# A nanobody against phospholipid diacylglycerol acyltransferase

Target, a phospholipid diacylglycerol acyltransferase from the Terrabacteria group (possibly a single domain): MINYVTNLNEINSEQLNGFFVGWMKPISKDRHYRILENSSYFVLAIDSTTKLVVGFINALSDGLNFAFIPMLEVLPEYQKQGIGSTLMNKMLDLLDPISCIDLSCDENMQSFYEQFNMIKSHGMVIRKH

Starting nanobody, numbered sequentially: QVQLQESGGGLVQAGGSLRLSCKASGISFNKYLATWYRQAPGKERELVALITSRGNTNTVDSVKGRFTISRDNVQNTVYLEMNNLKPEDTAVYYCNAWDVSTRKDYWGQGTQVTVSS

Predicted starting complex, target first:
Amino acid sequence: MINYVTNLNEINSEQLNGFFVGWMKPISKDRHYRILENSSYFVLAIDSTTKLVVGFINALSDGLNFAFIPMLEVLPEYQKQGIGSTLMNKMLDLLDPISCIDLSCDENMQSFYEQFNMIKSHGMVIRKH
Amino acid sequence: QVQLQESGGGLVQAGGSLRLSCKASGISFNKYLATWYRQAPGKERELVALITSRGNTNTVDSVKGRFTISRDNVQNTVYLEMNNLKPEDTAVYYCNAWDVSTRKDYWGQGTQVTVSS
């Protein structure tokens, strides 16, 4: 069974394993934990049997007008079970007071986000290696 | 205190229809995301459909086109319309409400759906 939590009270970095699939330099689980600690909002999907985090979404926000969703990821073996959509829907409910909600995604993920009434737009990025 | 009361389960023949209801009290209709889960004998509880506090819906592929989730904000009730039922839909169906402000989950006690061939 998948449980969804929005705090780190019973979570440690050892439960954050295998994320950032396909990144040239994956973020470490300790740094991942600190990113969640410093996020304005996050939702974690937890496998209640293994106690491992199997999906997450985070948001950075002023709590007023603007939010950015840097990451939504579900581990490969847990995909196609509605976890990603559930994470996104829970986040959008948390962000309901916020009028501007943006993210950036690969082209092959645009149709996933369009189901939440997001529209394609243009962005500018700096990625430092 | 938040309470959820499920109803509408029962025995139905394959190809039939049922509508499940989840009446919520102690929480306003715009303050929770509702989810229907089911648990078949010997299986883990699985997500079936959800509806957000804003009214957006999602259903899992195995029931897409057959099941529809909806909510009546005046009655503070969430529905699962189940059509073209199959024996593999036999399960206990549970309503969950996730309070967006407190981030707590509330569960109904479940309602049995049995689909005979």

All structures and outcomes here are computed, and none has been checked by experiment.

## CDR2 and CDR3

Problem: What does Asn58→Thr do in the binder's CDR2?

Solution: The mutant ranks higher and becomes the current lead. Asn58 hydrogen-bonds to the target's Gln115, whereas threonine bonds to Asn89, which its shorter side chain may reach more comfortably. The binder's Arg54 also leaves target Leu92 and moves its salt bridge from Asp93 to Asp96.

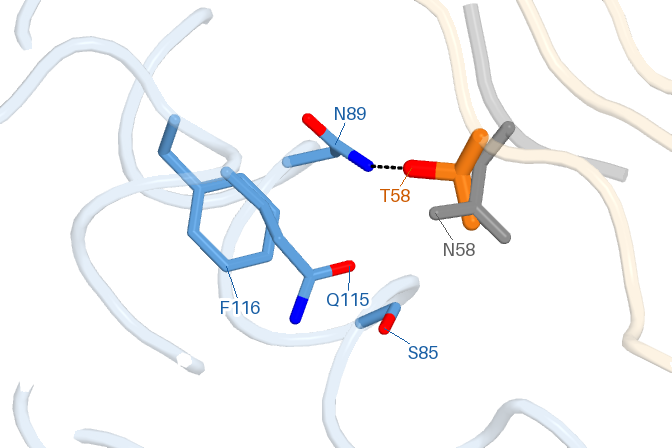
Asn58→Thr near Asn89 and Gln115, with the old side chain gray, the new one orange and target residues blue. The close-ups each come from a single predicted structure, whose polar contacts are dashed; the description keeps to bonds found in a majority of the models.

Problem: How does Arg103→Gln in CDR3 fare?

Solution: It is predicted to be very harmful. Arginine hydrogen-bonds to the target's Thr6 and rests against both Thr6 and Leu94, while the mutant cannot be placed reliably. Glutamine, shorter and uncharged, probably cannot span the same site.

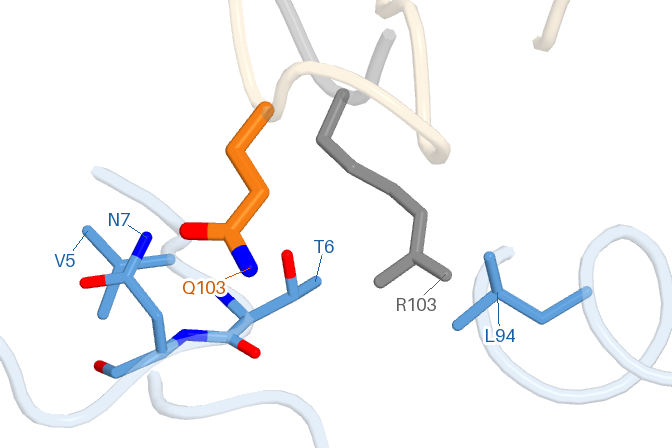
Arg103→Gln overlaid on the lead's pose, near target Thr6 and Leu94.

Problem: What follows from Arg54→Ser in CDR2?

Solution: The change is predicted to be harmless, and the lead stays as it is. Serine gives up the salt bridge to target Asp96 and only grazes Asp93 and Asp96. That bridge appears dispensable, as ion pairs exposed to water often are.

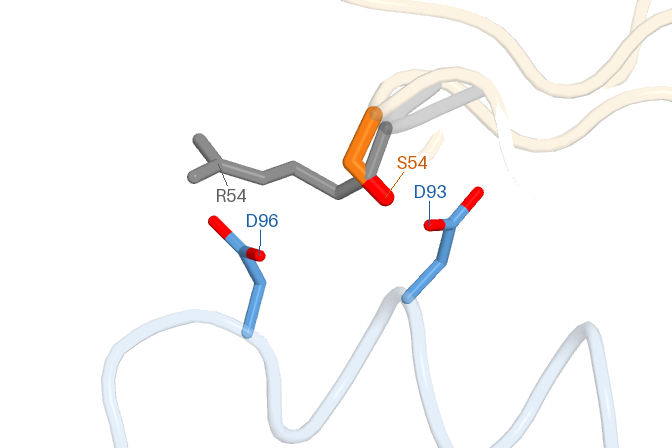
Arg54→Ser beside target Asp93 and Asp96.

Problem: And Arg54→Glu at the same position?

Solution: Predicted affinity decreases sharply. The pairing with target Asp96 is gone, and no dependable pose emerges. Since serine is tolerated, the likely cause is repulsion between glutamate and the target's Asp93 and Asp96.

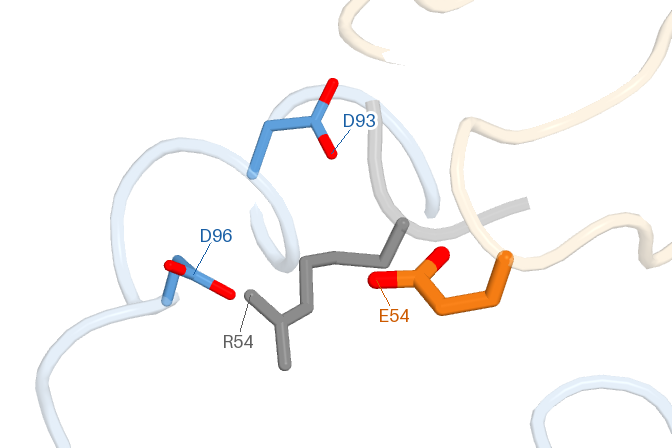
Arg54→Glu beside target Asp93 and Asp96.

Problem: What happens when Arg54→Ser is combined with Thr58→Tyr?

Solution: Predicted affinity increases, and both changes enter the lead. Ser54 again drops the salt bridge. Tyr58 trades threonine's hydrogen bond to target Asn89 for contact with Gly82 and Ser85. Serine alone makes little difference, so tyrosine probably supplies the gain, its ring covering surface that these small residues leave open.

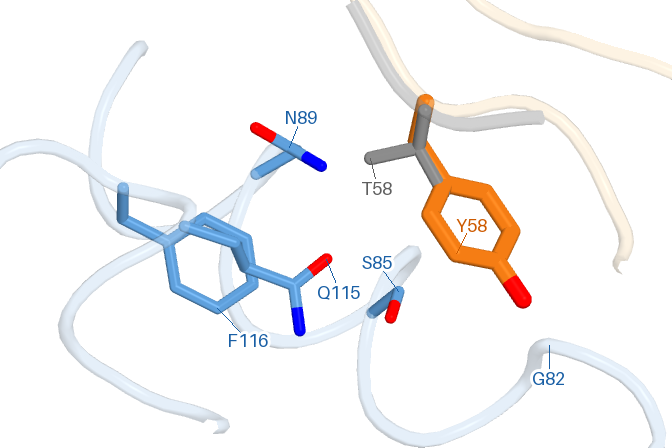
Thr58→Tyr near target Gly82, Ser85 and Asn89.

Problem: How do Leu50→Ile and Ser54→Trp fare together in CDR2?

Solution: The mutant ranks lower. Isoleucine keeps leucine's partners, target Thr86 and Asn89. Tryptophan reaches further than serine, lying against Leu92 and Asp96 and hydrogen-bonding to Asp93. Other contacts form too, but binder Glu44 loses its bond to the target's Met1 backbone, and Tyr58 leaves Gly82. Those losses may outweigh the gains, though neither change can be singled out.

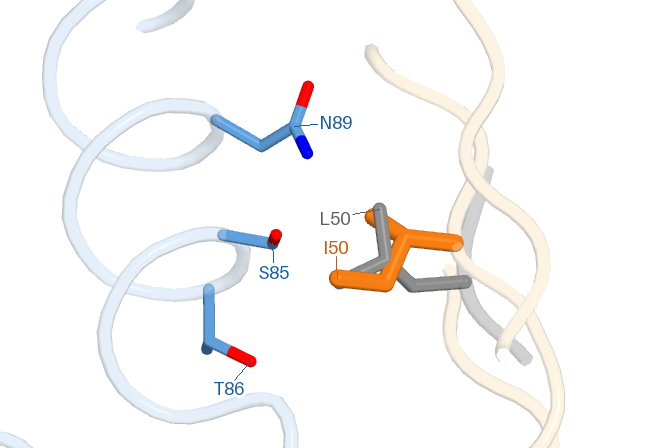
Leu50→Ile near target Ser85, Thr86 and Asn89.

Problem: What is the effect of Val100→Asn in CDR3?

Solution: It is predicted to be strongly harmful. Valine nestles against the target's Asp93 and Leu94, whereas the mutant finds no trustworthy placement. A polar amide is probably a poor replacement for a hydrophobic side chain beside leucine.

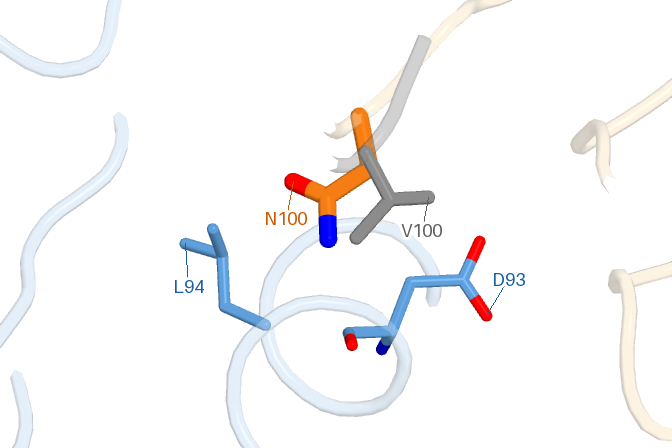
Val100→Asn near target Asp93 and Leu94.

Problem: Back in CDR2, what does Leu50→Phe do?

Solution: This mutant ranks far lower. Leucine sits against target Thr86 and Asn89, while phenylalanine meets Asn89 and Phe116, and the nanobody shifts. Binder Ser54, Tyr58 and Trp98 gain contacts, but Glu44, Leu47 and Thr52 lose theirs with Met1, Gly82 and Asn89, respectively. The ring seems too bulky for the original fit.

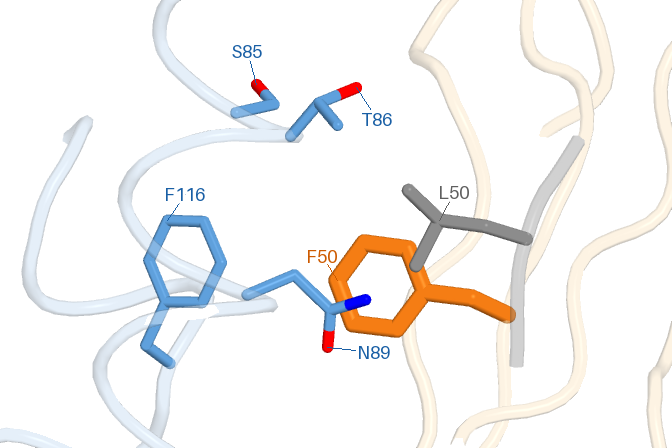
Leu50→Phe near target Thr86, Asn89 and Phe116.

## CDR1 and the neighboring loops

Problem: What comes of Ser28→Ile in CDR1?

Solution: The change is predicted to be helpful and joins the lead. Neither residue touches the target consistently, so direct contacts do not explain the result. Nearby, the binder's Lys31 gains a salt bridge to target Asp96, perhaps because isoleucine alters how the loop sits.

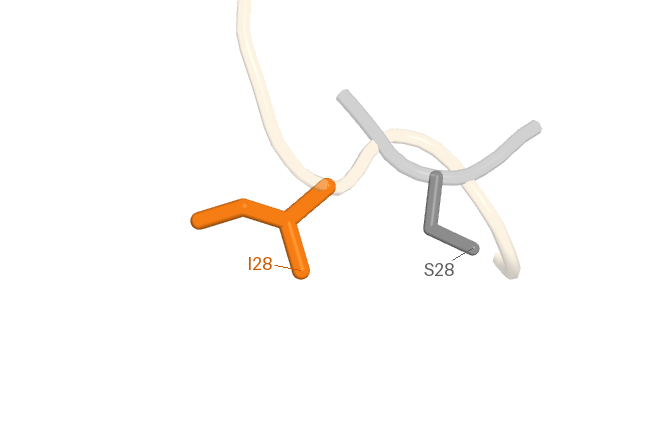
Ser28→Ile, with no target residue close enough to be drawn.

Problem: What about Leu50→His with Ser53→Tyr in CDR2?

Solution: Predicted affinity decreases steeply. In the lead, Leu50 contacts target Thr86 and Asn89, and Ser53 hydrogen-bonds to Asp93 through both backbone and side chain. The mutant has no convincing pose. Either new ring could crowd this helix, and their effects cannot be separated.

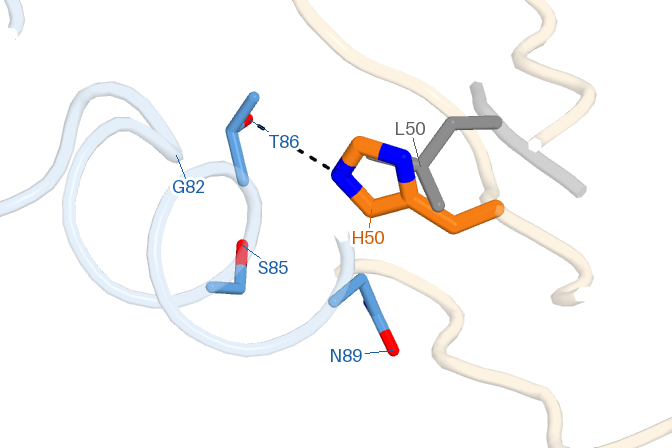
Leu50→His near target Ser85, Thr86 and Asn89.

Problem: How does Leu33→Asp in CDR1 fare alongside Val100→Ile in CDR3?

Solution: The pair is predicted to be very harmful. Leu33 lies against target Asn89 and Lys90, and Val100 against Asp93 and Leu94, but the mutant's position is uncertain. Burying a charge at position 33 is a plausible cause, although isoleucine's extra bulk may also matter.

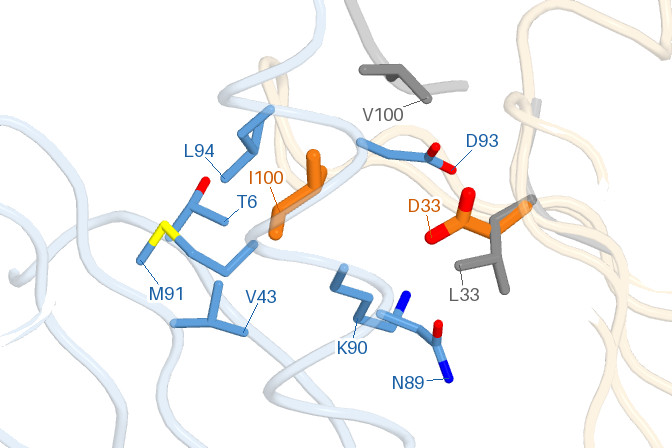
Leu33→Asp and Val100→Ile overlaid on the lead's pose, near target Asn89, Lys90, Asp93 and Leu94.

## CDR2 and CDR3 along the Ser85–Asp96 helix

Problem: What results from Ser53→Gln with Tyr58→Met?

Solution: The mutant ranks much lower. Gln53 keeps its backbone bond to target Asp93, but its side chain now bonds to that residue's backbone. Met58 touches Gly82 and Ser85, as tyrosine does. The binder's Lys31 loses its salt bridge to Asp96. These modest differences do not fully explain the drop or show which change causes it.

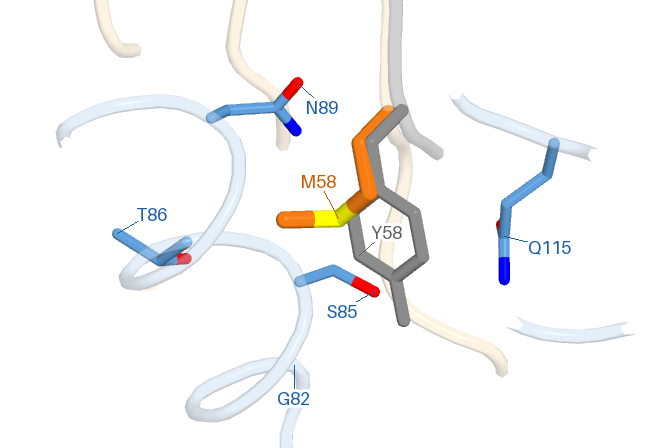
Tyr58→Met near target Gly82 and Ser85.

Problem: What if Thr52→Asp accompanies Arg103→Gln?

Solution: Predicted affinity decreases greatly. Thr52 normally touches target Asn89, and Arg103 engages Thr6 and Leu94, but this mutant yields no reliable complex. Gln103 alone does similar damage in an earlier lead, so little can be concluded about Asp52.

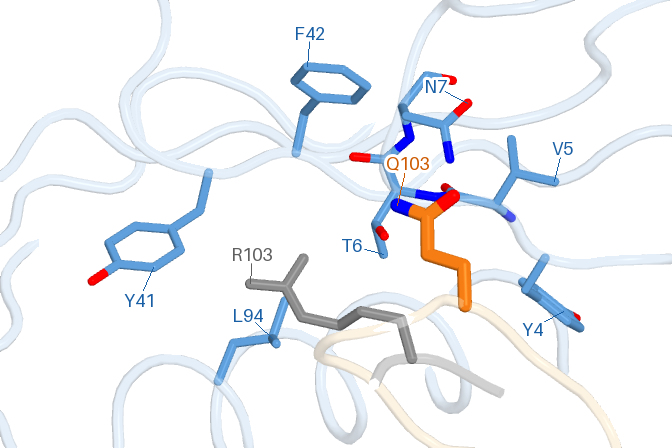
Arg103→Gln overlaid on the lead's pose, near target Thr6 and Leu94.

Problem: How do Thr52→Gly and Ser54→Asn perform together?

Solution: The mutant ranks higher and takes over as the current lead. Glycine all but gives up threonine's contact with target Asn89, and position 54 goes from brushing Asp93 to brushing Phe116 and Asn117. Binder Asn56 gains a hydrogen bond to Asn89, Leu33 reaches Thr86, and Leu50 moves from Asn89 to Ser85, while Ser53 loses its backbone bond to Asp93. CDR2 may be settling into a better fit, though neither change can be credited alone.

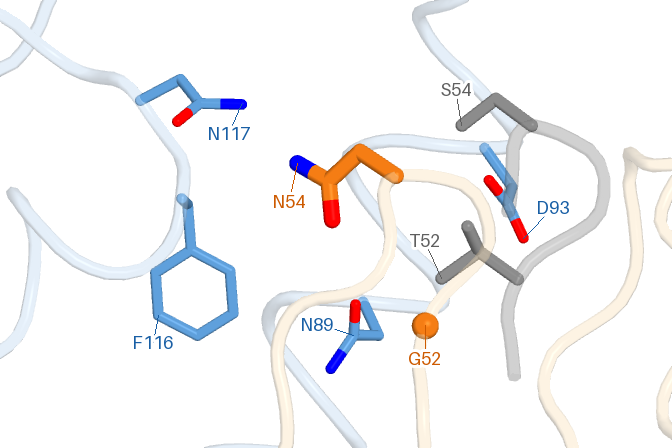
Thr52→Gly and Ser54→Asn near target Asn89, Asp93, Phe116 and Asn117.

Problem: What do Thr57→His and Val100→Tyr do together?

Solution: They are predicted to be strongly harmful. Position 57 only skims target Gln115 with either residue. Tyr100 keeps valine's contact with Asp93 but loses Leu94. Binder Lys31 no longer rests on Asp96, Leu33 leaves Thr86, and Ser53 loses its hydrogen bond to Asp93. An oversized tyrosine could be prying the surfaces apart, but histidine may contribute.

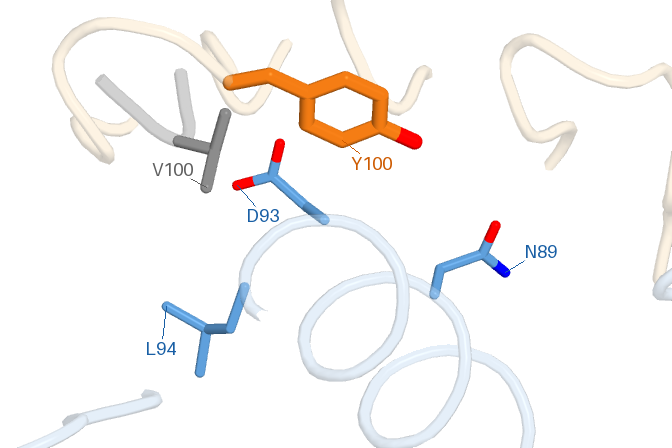
Val100→Tyr near target Asn89, Asp93 and Leu94.

## The whole interface

The best design carries Ser28→Ile, Thr52→Gly, Arg54→Asn and Asn58→Tyr. It ranks far higher than the starting nanobody, and its interface is predicted with confidence.

Final sequence: QVQLQESGGGLVQAGGSLRLSCKASGIIFNKYLATWYRQAPGKERELVALIGSNGNTYTVDSVKGRFTISRDNVQNTVYLEMNNLKPEDTAVYYCNAWDVSTRKDYWGQGTQVTVSS

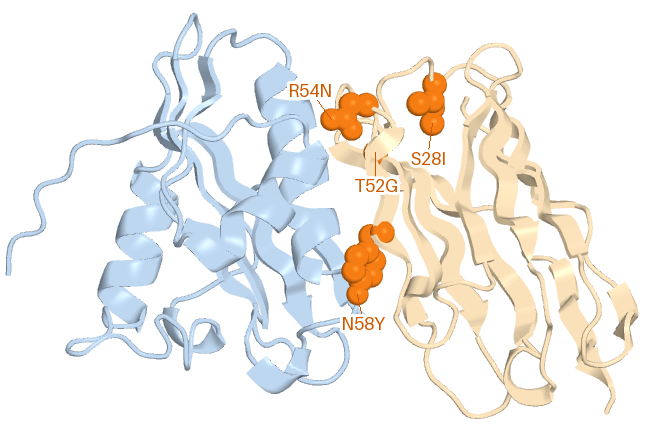
The final complex, with the target pale blue, the binder pale orange and side chains that differ from the start as orange spheres.

The predictions favor a binder that covers the target's Ser85–Asp96 helix with modestly sized hydrophobic residues. Leu50 meets Ser85 and Thr86, Leu33 meets Thr86, Asn89 and Lys90, and Val100 meets Asp93 and Leu94. Beside them, Trp98 covers Lys90 and Leu94, and the long, positively charged Arg103 links Leu94 with Thr6.

Polar partners complete the modelled fit to this helix: binder Ser53 with Asp93, Asn56 with Asn89, Lys31 with Asp96 and Asp105 with Lys90. At the edge, the predictions favor tyrosine at position 58, which lies along target Gln81, Gly82 and Ser85 and hydrogen-bonds to the Lys80 backbone. Framework residues Glu44, Arg45 and Trp107 hold the target's Met1. Ile28 and the pairing of Gly52 with Asn54 appear to help indirectly, through neighboring residues.

The clearest things to avoid, by these predictions, are a negative charge at binder position 54, a bulky ring at 50, a polar amide at 100 and glutamine in place of Arg103. Changes at 33 and 53 also look risky, though they appear only in pairs. New contacts are not enough if the modelled binder loses its established ones in making them.